# Fitting a minibinder to the strands of a Kelch-like protein

A surface built mostly from β-strands poses a mixed chemical problem: aliphatic and aromatic side chains lie beside charged groups and backbone that can form hydrogen bonds, and a partner has to accommodate them all. Here that surface belongs to a Kelch-like protein from Desmophyllum pertusum, possibly just one domain of it, and the partner is a 75-residue helical minibinder.

Target sequence: MVTVVRGQIYAIEFNTSTEESTISRYNVELCSWETVLTSHQGCRVESCVVTAGNHLYVFGGKPPQASEYVAKAERFDTLENKWEEIADMQQARGCACGVATQGKIFVARGRKENIFLPQTCEMYNVSTNDGNLLEA

Starting binder: NEEDLSDEEIEAEARSIVAELRREMRTSPELASMSKKELLVVGVSRYLERQRGRRRPSIRSDMEFAPRFAELLRQ

Computed backbone of the complex, before any changes:
Amino acid sequence: MVTVVRGQIYAIEFNTSTEESTISRYNVELCSWETVLTSHQGCRVESCVVTAGNHLYVFGGKPPQASEYVAKAERFDTLENKWEEIADMQQARGCACGVATQGKIFVARGRKENIFLPQTCEMYNVSTNDGNLLEA
Amino acid sequence: NEEDLSDEEIEAEARSIVAELRREMRTSPELASMSKKELLVVGVSRYLERQRGRRRPSIRSDMEFAPRFAELLRQ
């Protein structure tokens, strides 16, 4: 995913062979992408990736070699260049949709294994680091 | 099967957005006062918003857009 954080252009990539995430930032002066951090943290395929505030959030998905989706959530701090674990989702999800607004992140739908989750939504509160399952 | 944008498609997107921004700068003091770095961020943001409606967005295409858009801004 490519996104904008604090007026800068970031990319997050997952390498399934090395099981690593790579955070890159575009350097305008050099006309090139610079690696910020490569890490095993945050590397989950089919995850929901959302930007909010100074962070890149990764909700759910599964580690490249795993068979099951997880409820795990992590965020990358673009000021400190570090990964941080945050509160788990209420449900394990893959292929979910995400949107951030007004200090909240909504994560909706997706799959839990082979079960489609069309009517489910949960909200993560950035300031309190907790989430709530929302009714359809 | 959806694929990455071709080099030609990336070029077309970049030229379209440069043209939009240049038109809008005639009537927007805010845009007209922006640095090249600021305009790059605006252009990438517009490109990414255009891609939201696509079923299989490609990170490679998105990463290739930025340097091409920056080059066109210098012209």

All structures and changes in binding described here are computed, with nothing measured at the bench.

At the outset, binder helix 3 lays K37, L40, V41, V44 and L48 across target V2, V4, G7, I9, Y26 and V28. Helix 4 sets I59, D62, M63, A66 and P67 against target M1, V2, A11, E13, Y26 and W33. Each candidate is made from, and compared with, the best binder so far, which I call the working design.

## I59→V/A70→S

If I59→V/A70→S is made, the binder is predicted to bind better. On helix 4, the shorter valine keeps isoleucine's contacts with target M1 and E13 and adds V2, while residue 70 only grazes target Y26 as either alanine or serine. The contacts point to valine, though neither substitution is tested alone. Both enter the working design.

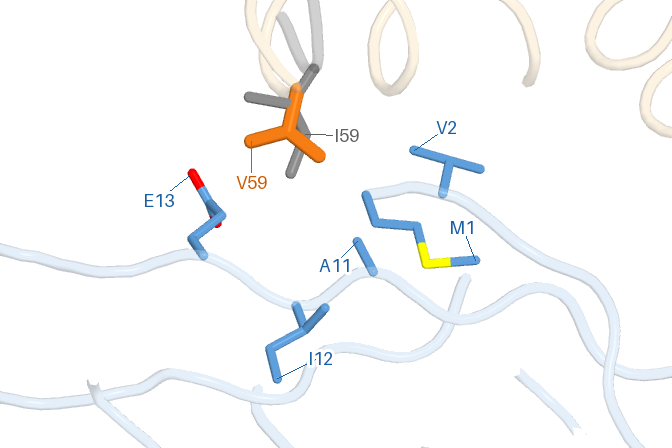
I59→V beside target M1, V2 and E13, with the old side chain gray, the new one orange and target residues blue. Only one of the repeated predictions is pictured each time, with dashes for its possible hydrogen bonds; the text follows the consensus of the predictions, so the two can differ.

## L48→F

Introducing L48→F lowers the predicted affinity. Leucine on helix 3 rests against target V2 and T3, whereas phenylalanine keeps only V2, and binder L40 loses target V28. The larger ring may shift how the helix sits, and leucine stays.

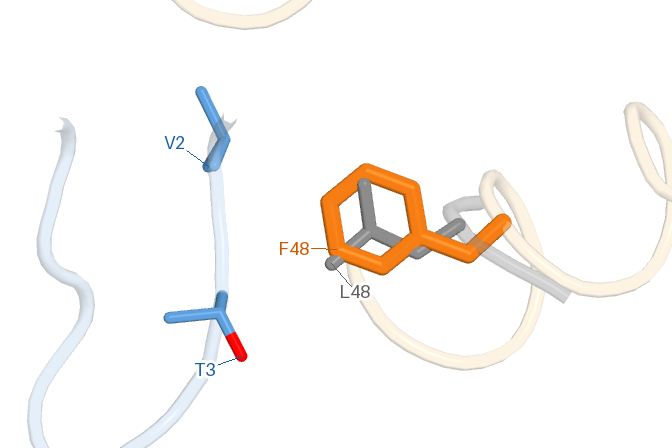
L48→F with target V2 and T3.

## M63→F/P67→N

For M63→F/P67→N, the predicted call is greatly reduced binding. Phenylalanine preserves methionine's packing with target A11, E13 and W33 and its backbone hydrogen bond to W33, and adds V2. Asparagine trades proline's packing against target Y26 for glancing contacts. Binder A66, S70 and R74 also gain packing, so the contacts do not readily explain the drop. The pair is discarded.

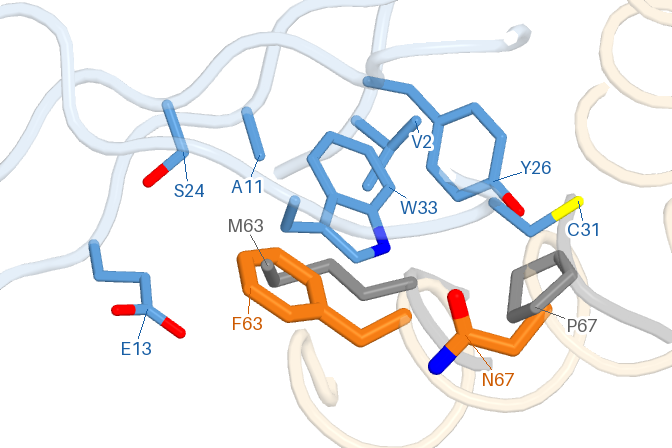
M63→F/P67→N with target A11, E13, Y26 and W33.

## V44→Y/M63→K

V44→Y/M63→K is expected to strongly disfavor complex formation. Valine on helix 3 meets only target I9, while tyrosine also reaches V2 and W33. Lysine retains target A11 and W33, including the backbone hydrogen bond, and forms a salt bridge with E13. The tyrosine may crowd the interface, but its effect cannot be separated from the lysine's here. Neither is kept.

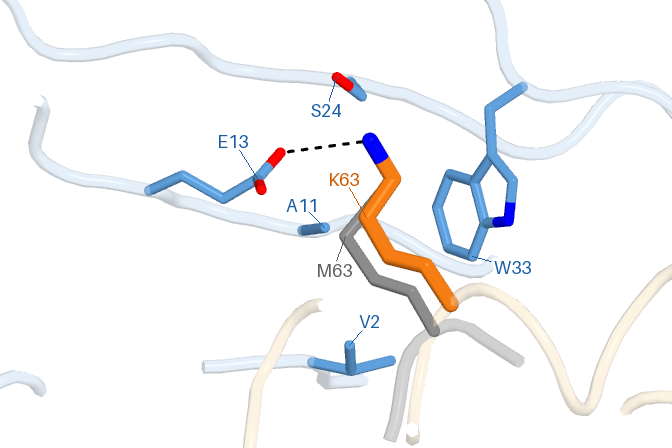
M63→K with target A11, E13 and W33.

## R56→K/V59→Y

As for the R56→K/V59→Y variant, it is modelled to bind worse. Binder loop residue 56 has no lasting contact with the target in either form. Tyrosine at 59 touches target M1 but gives up valine's V2 and E13, suggesting that a ring fits poorly there. The working design stands.

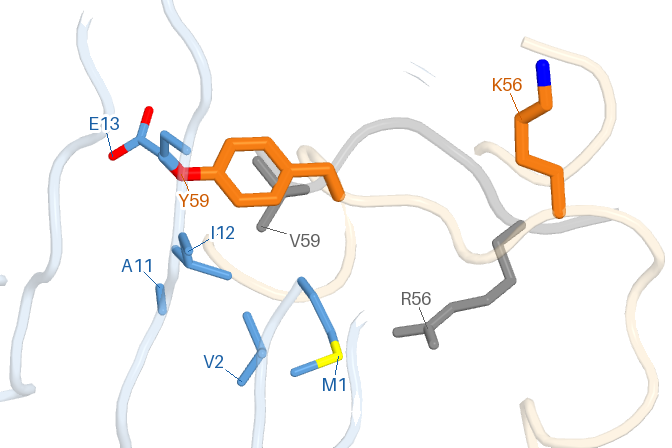
R56→K/V59→Y with target M1, V2 and E13.

## V59→L

If V59→L is made, the binder is expected to bind worse. Leucine holds target M1 and E13 but loses V2, and binder M63 comes away from E13. With the isoleucine and tyrosine results, this suggests a spot sized for a compact, β-branched side chain. Valine remains.

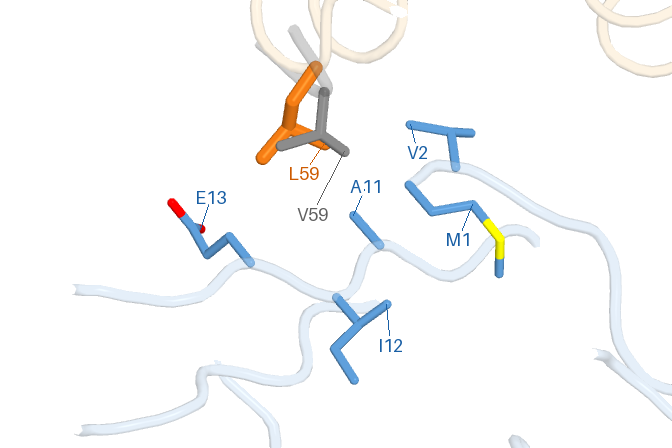
V59→L with target M1, V2 and E13.

## K37→I/R74→M

Introducing K37→I/R74→M decreases the computed affinity. Isoleucine on helix 3 lies against target V28 as lysine did, and binder K36 joins it there. Methionine on helix 4 loses arginine's light contact with target V28 and C31. Both substitutions remove positive charge, which may matter near target E29, and neither is carried forward.

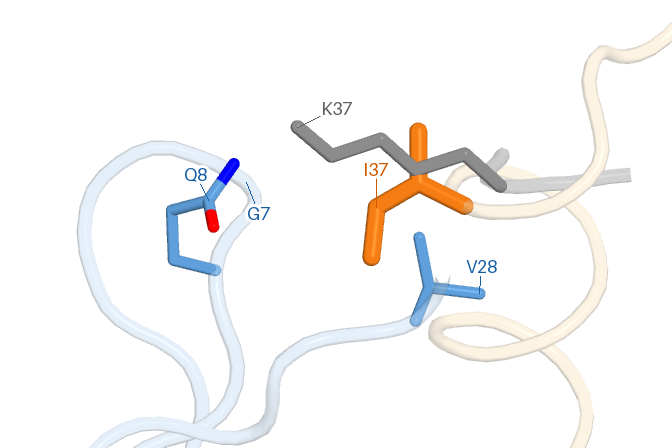
K37→I with target G7, Q8 and V28.

## L48→Y

The prediction for L48→Y is a large loss of binding. Tyrosine merely brushes target M1 and V2, where leucine sits firmly on V2 and T3. Both aromatics now fare worse than leucine, and the cost of placing a hydroxyl by nonpolar side chains may explain the steeper fall. Leucine is retained.

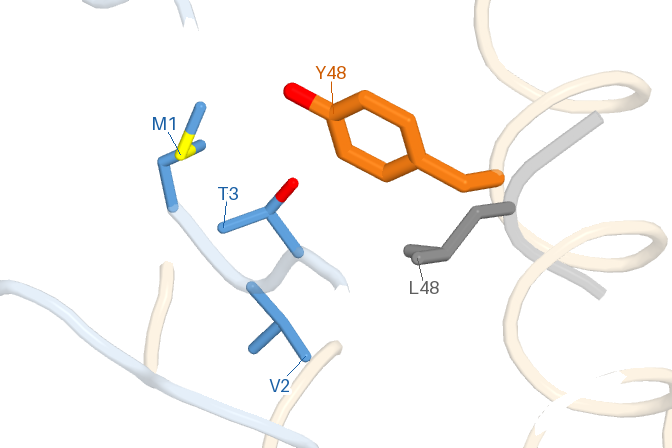
L48→Y with target M1, V2 and T3.

## V44→G/A66→V

V44→G/A66→V is predicted to weigh heavily against complex formation. Glycine abandons the contact with target I9, while valine at 66 on helix 4 extends alanine's reach from target Y26 to I9 and W33. I suspect the glycine, which removes nonpolar surface and tends to destabilize helices. This candidate is set aside.

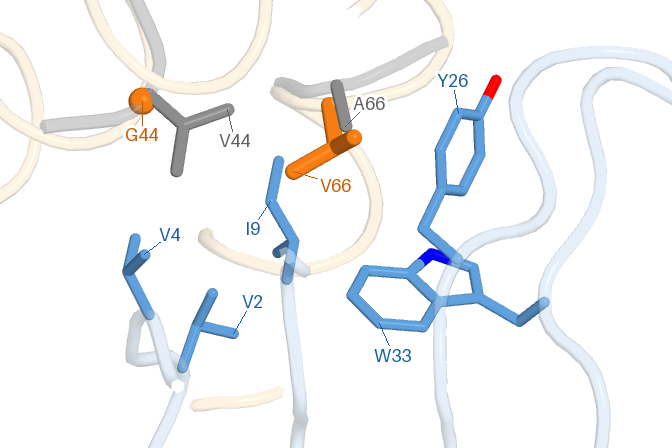
V44→G/A66→V with target I9, Y26 and W33.

## D62→S/A66→V

Here the story is that the D62→S/A66→V variant is modelled to bind better. Valine again spans target I9, Y26 and W33, now with binder V44 intact. Serine touches target V2 as aspartate did, and binder K37 gains a salt bridge to target E29. Fuller hydrophobic packing and removal of a charge beside V2 could each help. Both substitutions join the working design, and the result strengthens the case against glycine at 44.

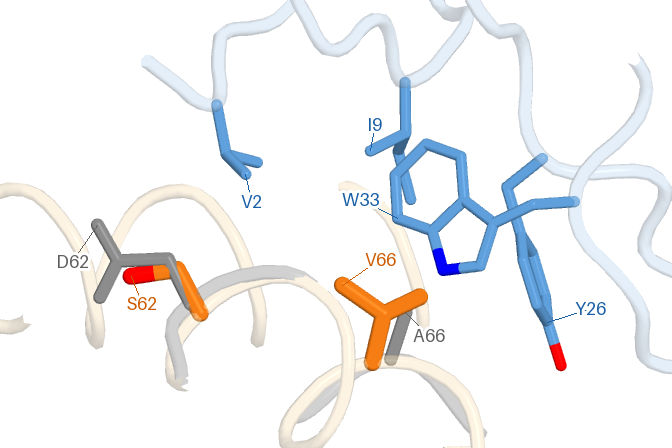
D62→S/A66→V with target V2, I9, Y26 and W33.

## S45→I/M63→D

If S45→I/M63→D is made, predicted binding becomes far worse. Beforehand, serine on helix 3 skims target V4 and methionine lies against target A11, E13 and W33. The variant cannot be placed reliably on the target, so its contacts are unknown. Repulsion between aspartate and target E13 is plausible, but isoleucine could also contribute. Both are dropped.

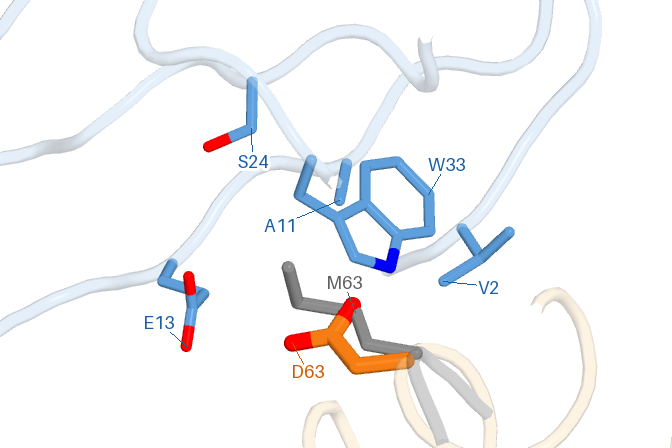
M63→D, with the variant laid onto the earlier design's pose, beside target A11, E13 and W33.

## V59→R/M63→L

Putting V59→R/M63→L into the binder reduces its predicted affinity. Arginine touches target M1, as valine does in the current working design. Leucine keeps target E13, W33 and the backbone hydrogen bond but exchanges A11 for V2. Binder S70 settles against target Y26, while the salt bridge from binder K37 to target E29 disappears. Either new side chain might fit less well, and neither is adopted.

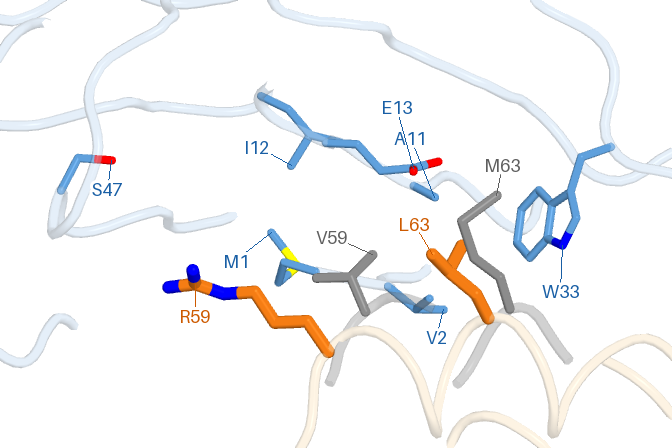
V59→R/M63→L with target M1, V2, A11, E13 and W33.

## L40→R/R74→K

For L40→R/R74→K, the computed verdict is much weaker binding. Arginine at 40 on helix 3 keeps target I9 and V28 but loses Y26. Lysine at 74 forfeits a hydrogen bond that R74 now makes to the backbone of target V28, and only grazes C31. Binder K37 also loses target V28 and E29. Charge on a hydrophobic patch and the missing hydrogen bond are both credible costs, and the working design is unchanged.

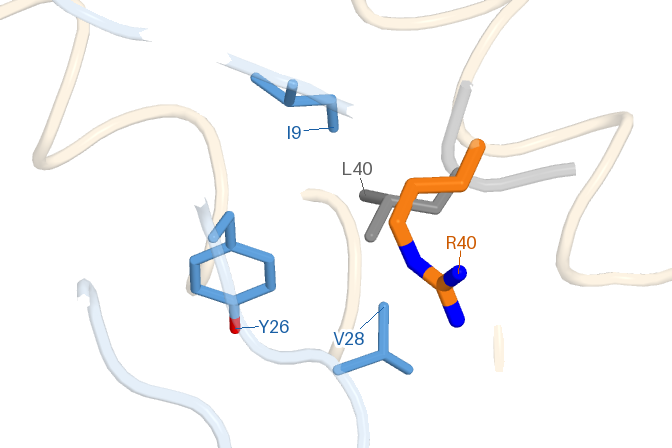
L40→R with target I9, Y26 and V28.

## L40→M/S70→L

L40→M/S70→L is expected to leave complex formation about the same. Methionine reproduces leucine's contacts with target I9, Y26 and V28, consistent with a need for nonpolar bulk at 40. Leucine at 70 lies against target Y26, V28 and C31, where serine hardly reaches Y26. The added packing brings no evident net gain, and the pair is not kept.

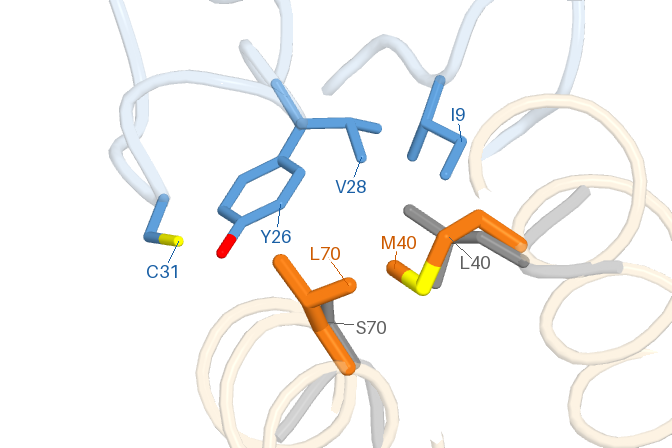
L40→M/S70→L with target I9, Y26, V28 and C31.

## P67→K

As for the P67→K variant, it is predicted to bind better. Lysine itself only brushes target Y26 and C31, whereas proline rests on Y26. The gains lie elsewhere on helix 4: binder R60 forms a salt bridge with target E13, and binder S70 packs against target Y26 and hydrogen-bonds to it. Proline lacks the amide hydrogen a regular helix uses, so replacing it may let the helix seat better. The working design takes on K67.

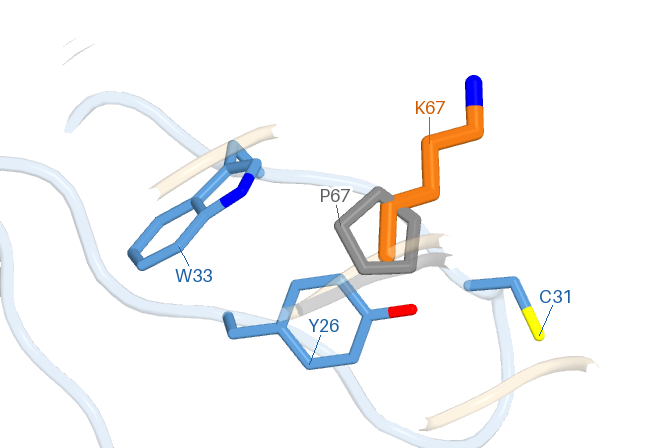
P67→K with target Y26, C31 and W33.

## F69→L

If F69→L is made, the binder is predicted to bind about equally well. Neither side chain at this helix 4 position engages the target consistently. Binder V41 picks up target I9 while binder K37 loses its salt bridge to target E29, changes that may be minor or may cancel. Phenylalanine stays.

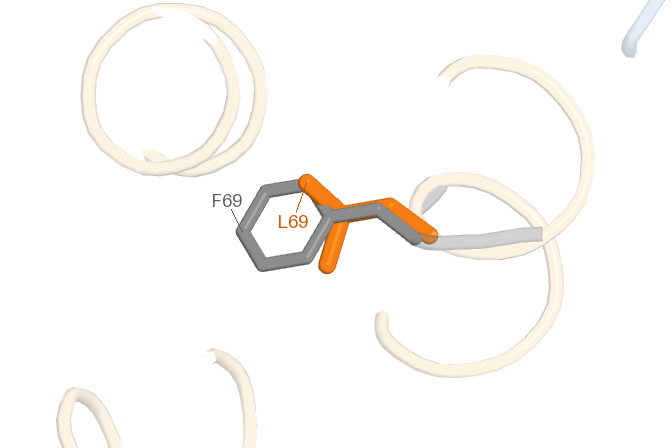
F69→L, with no target residue near enough to be drawn.

## E24→D/M63→K

Introducing E24→D/M63→K leaves the predicted affinity essentially unchanged. Binder residue 24, on helix 1, has no persistent target contact before or after. Lysine preserves methionine's packing with target A11, E13 and W33 and the backbone hydrogen bond, and adds a salt bridge to E13. However, binder R60 and K37 lose their bridges to target E13 and E29. Lysine's long chain seems able to stand in for methionine, which casts suspicion on tyrosine in V44→Y/M63→K, although the surrounding sequence differs. The pair is not adopted.

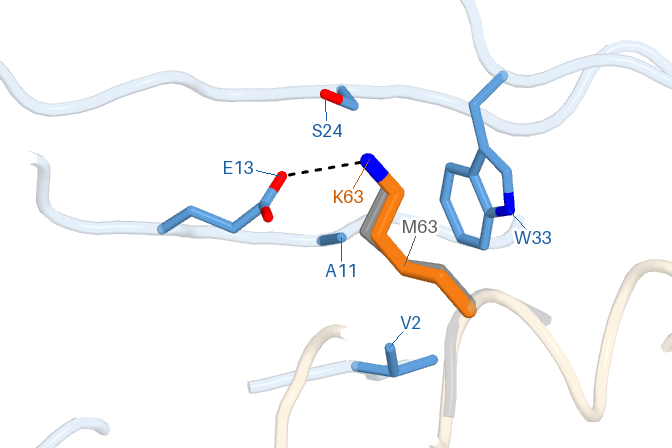
M63→K beside target A11, E13 and W33.

## What this target wants from a binder

The best design carries I59→V/D62→S/A66→V/P67→K/A70→S. It is predicted to bind far better than the starting binder, and its interface is modelled with confidence.

Final binder: NEEDLSDEEIEAEARSIVAELRREMRTSPELASMSKKELLVVGVSRYLERQRGRRRPSVRSSMEFVKRFSELLRQ

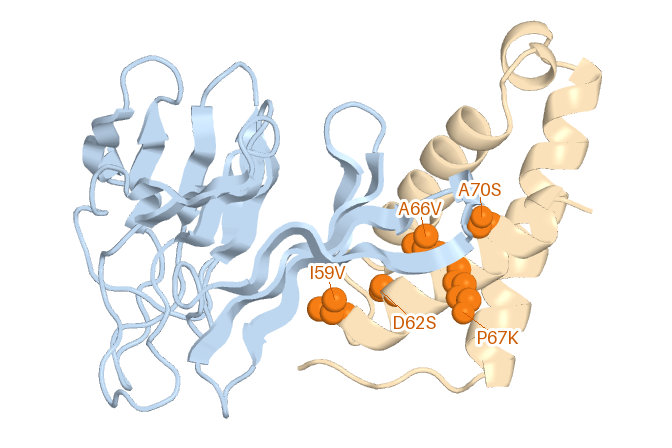
The whole final complex, with the target pale blue, the binder pale orange and side chains that differ from the start as orange spheres.

On binder helix 3, the predictions favor aliphatic side chains: leucine or perhaps methionine at 40 against target I9, Y26 and V28, valine at 44 against I9, and leucine at 48 against V2. On helix 4 they favor compact valine at 59 and a long, unbranched residue at 63, whose backbone hydrogen-bonds to target W33. Valine at 66, over target I9, Y26 and W33, is favored together with serine at 62, and lysine is preferred to proline at 67.

Polar contacts complete the modelled interface. Binder K37 and R60 pair with target E29 and E13, binder S70 hydrogen-bonds to target Y26, and binder R74 reaches the backbone of target V28 and E29.

The predictions argue most directly against aromatics at binder position 48 and leucine at 59. On the weaker evidence of paired substitutions, they also discourage arginine at 40, glycine or tyrosine at 44, large residues at 59, aspartate, phenylalanine or leucine at 63, and stripping the charges from 37 and 74. Throughout, they favor matching each side chain's size and polarity to its site over simply adding contacts.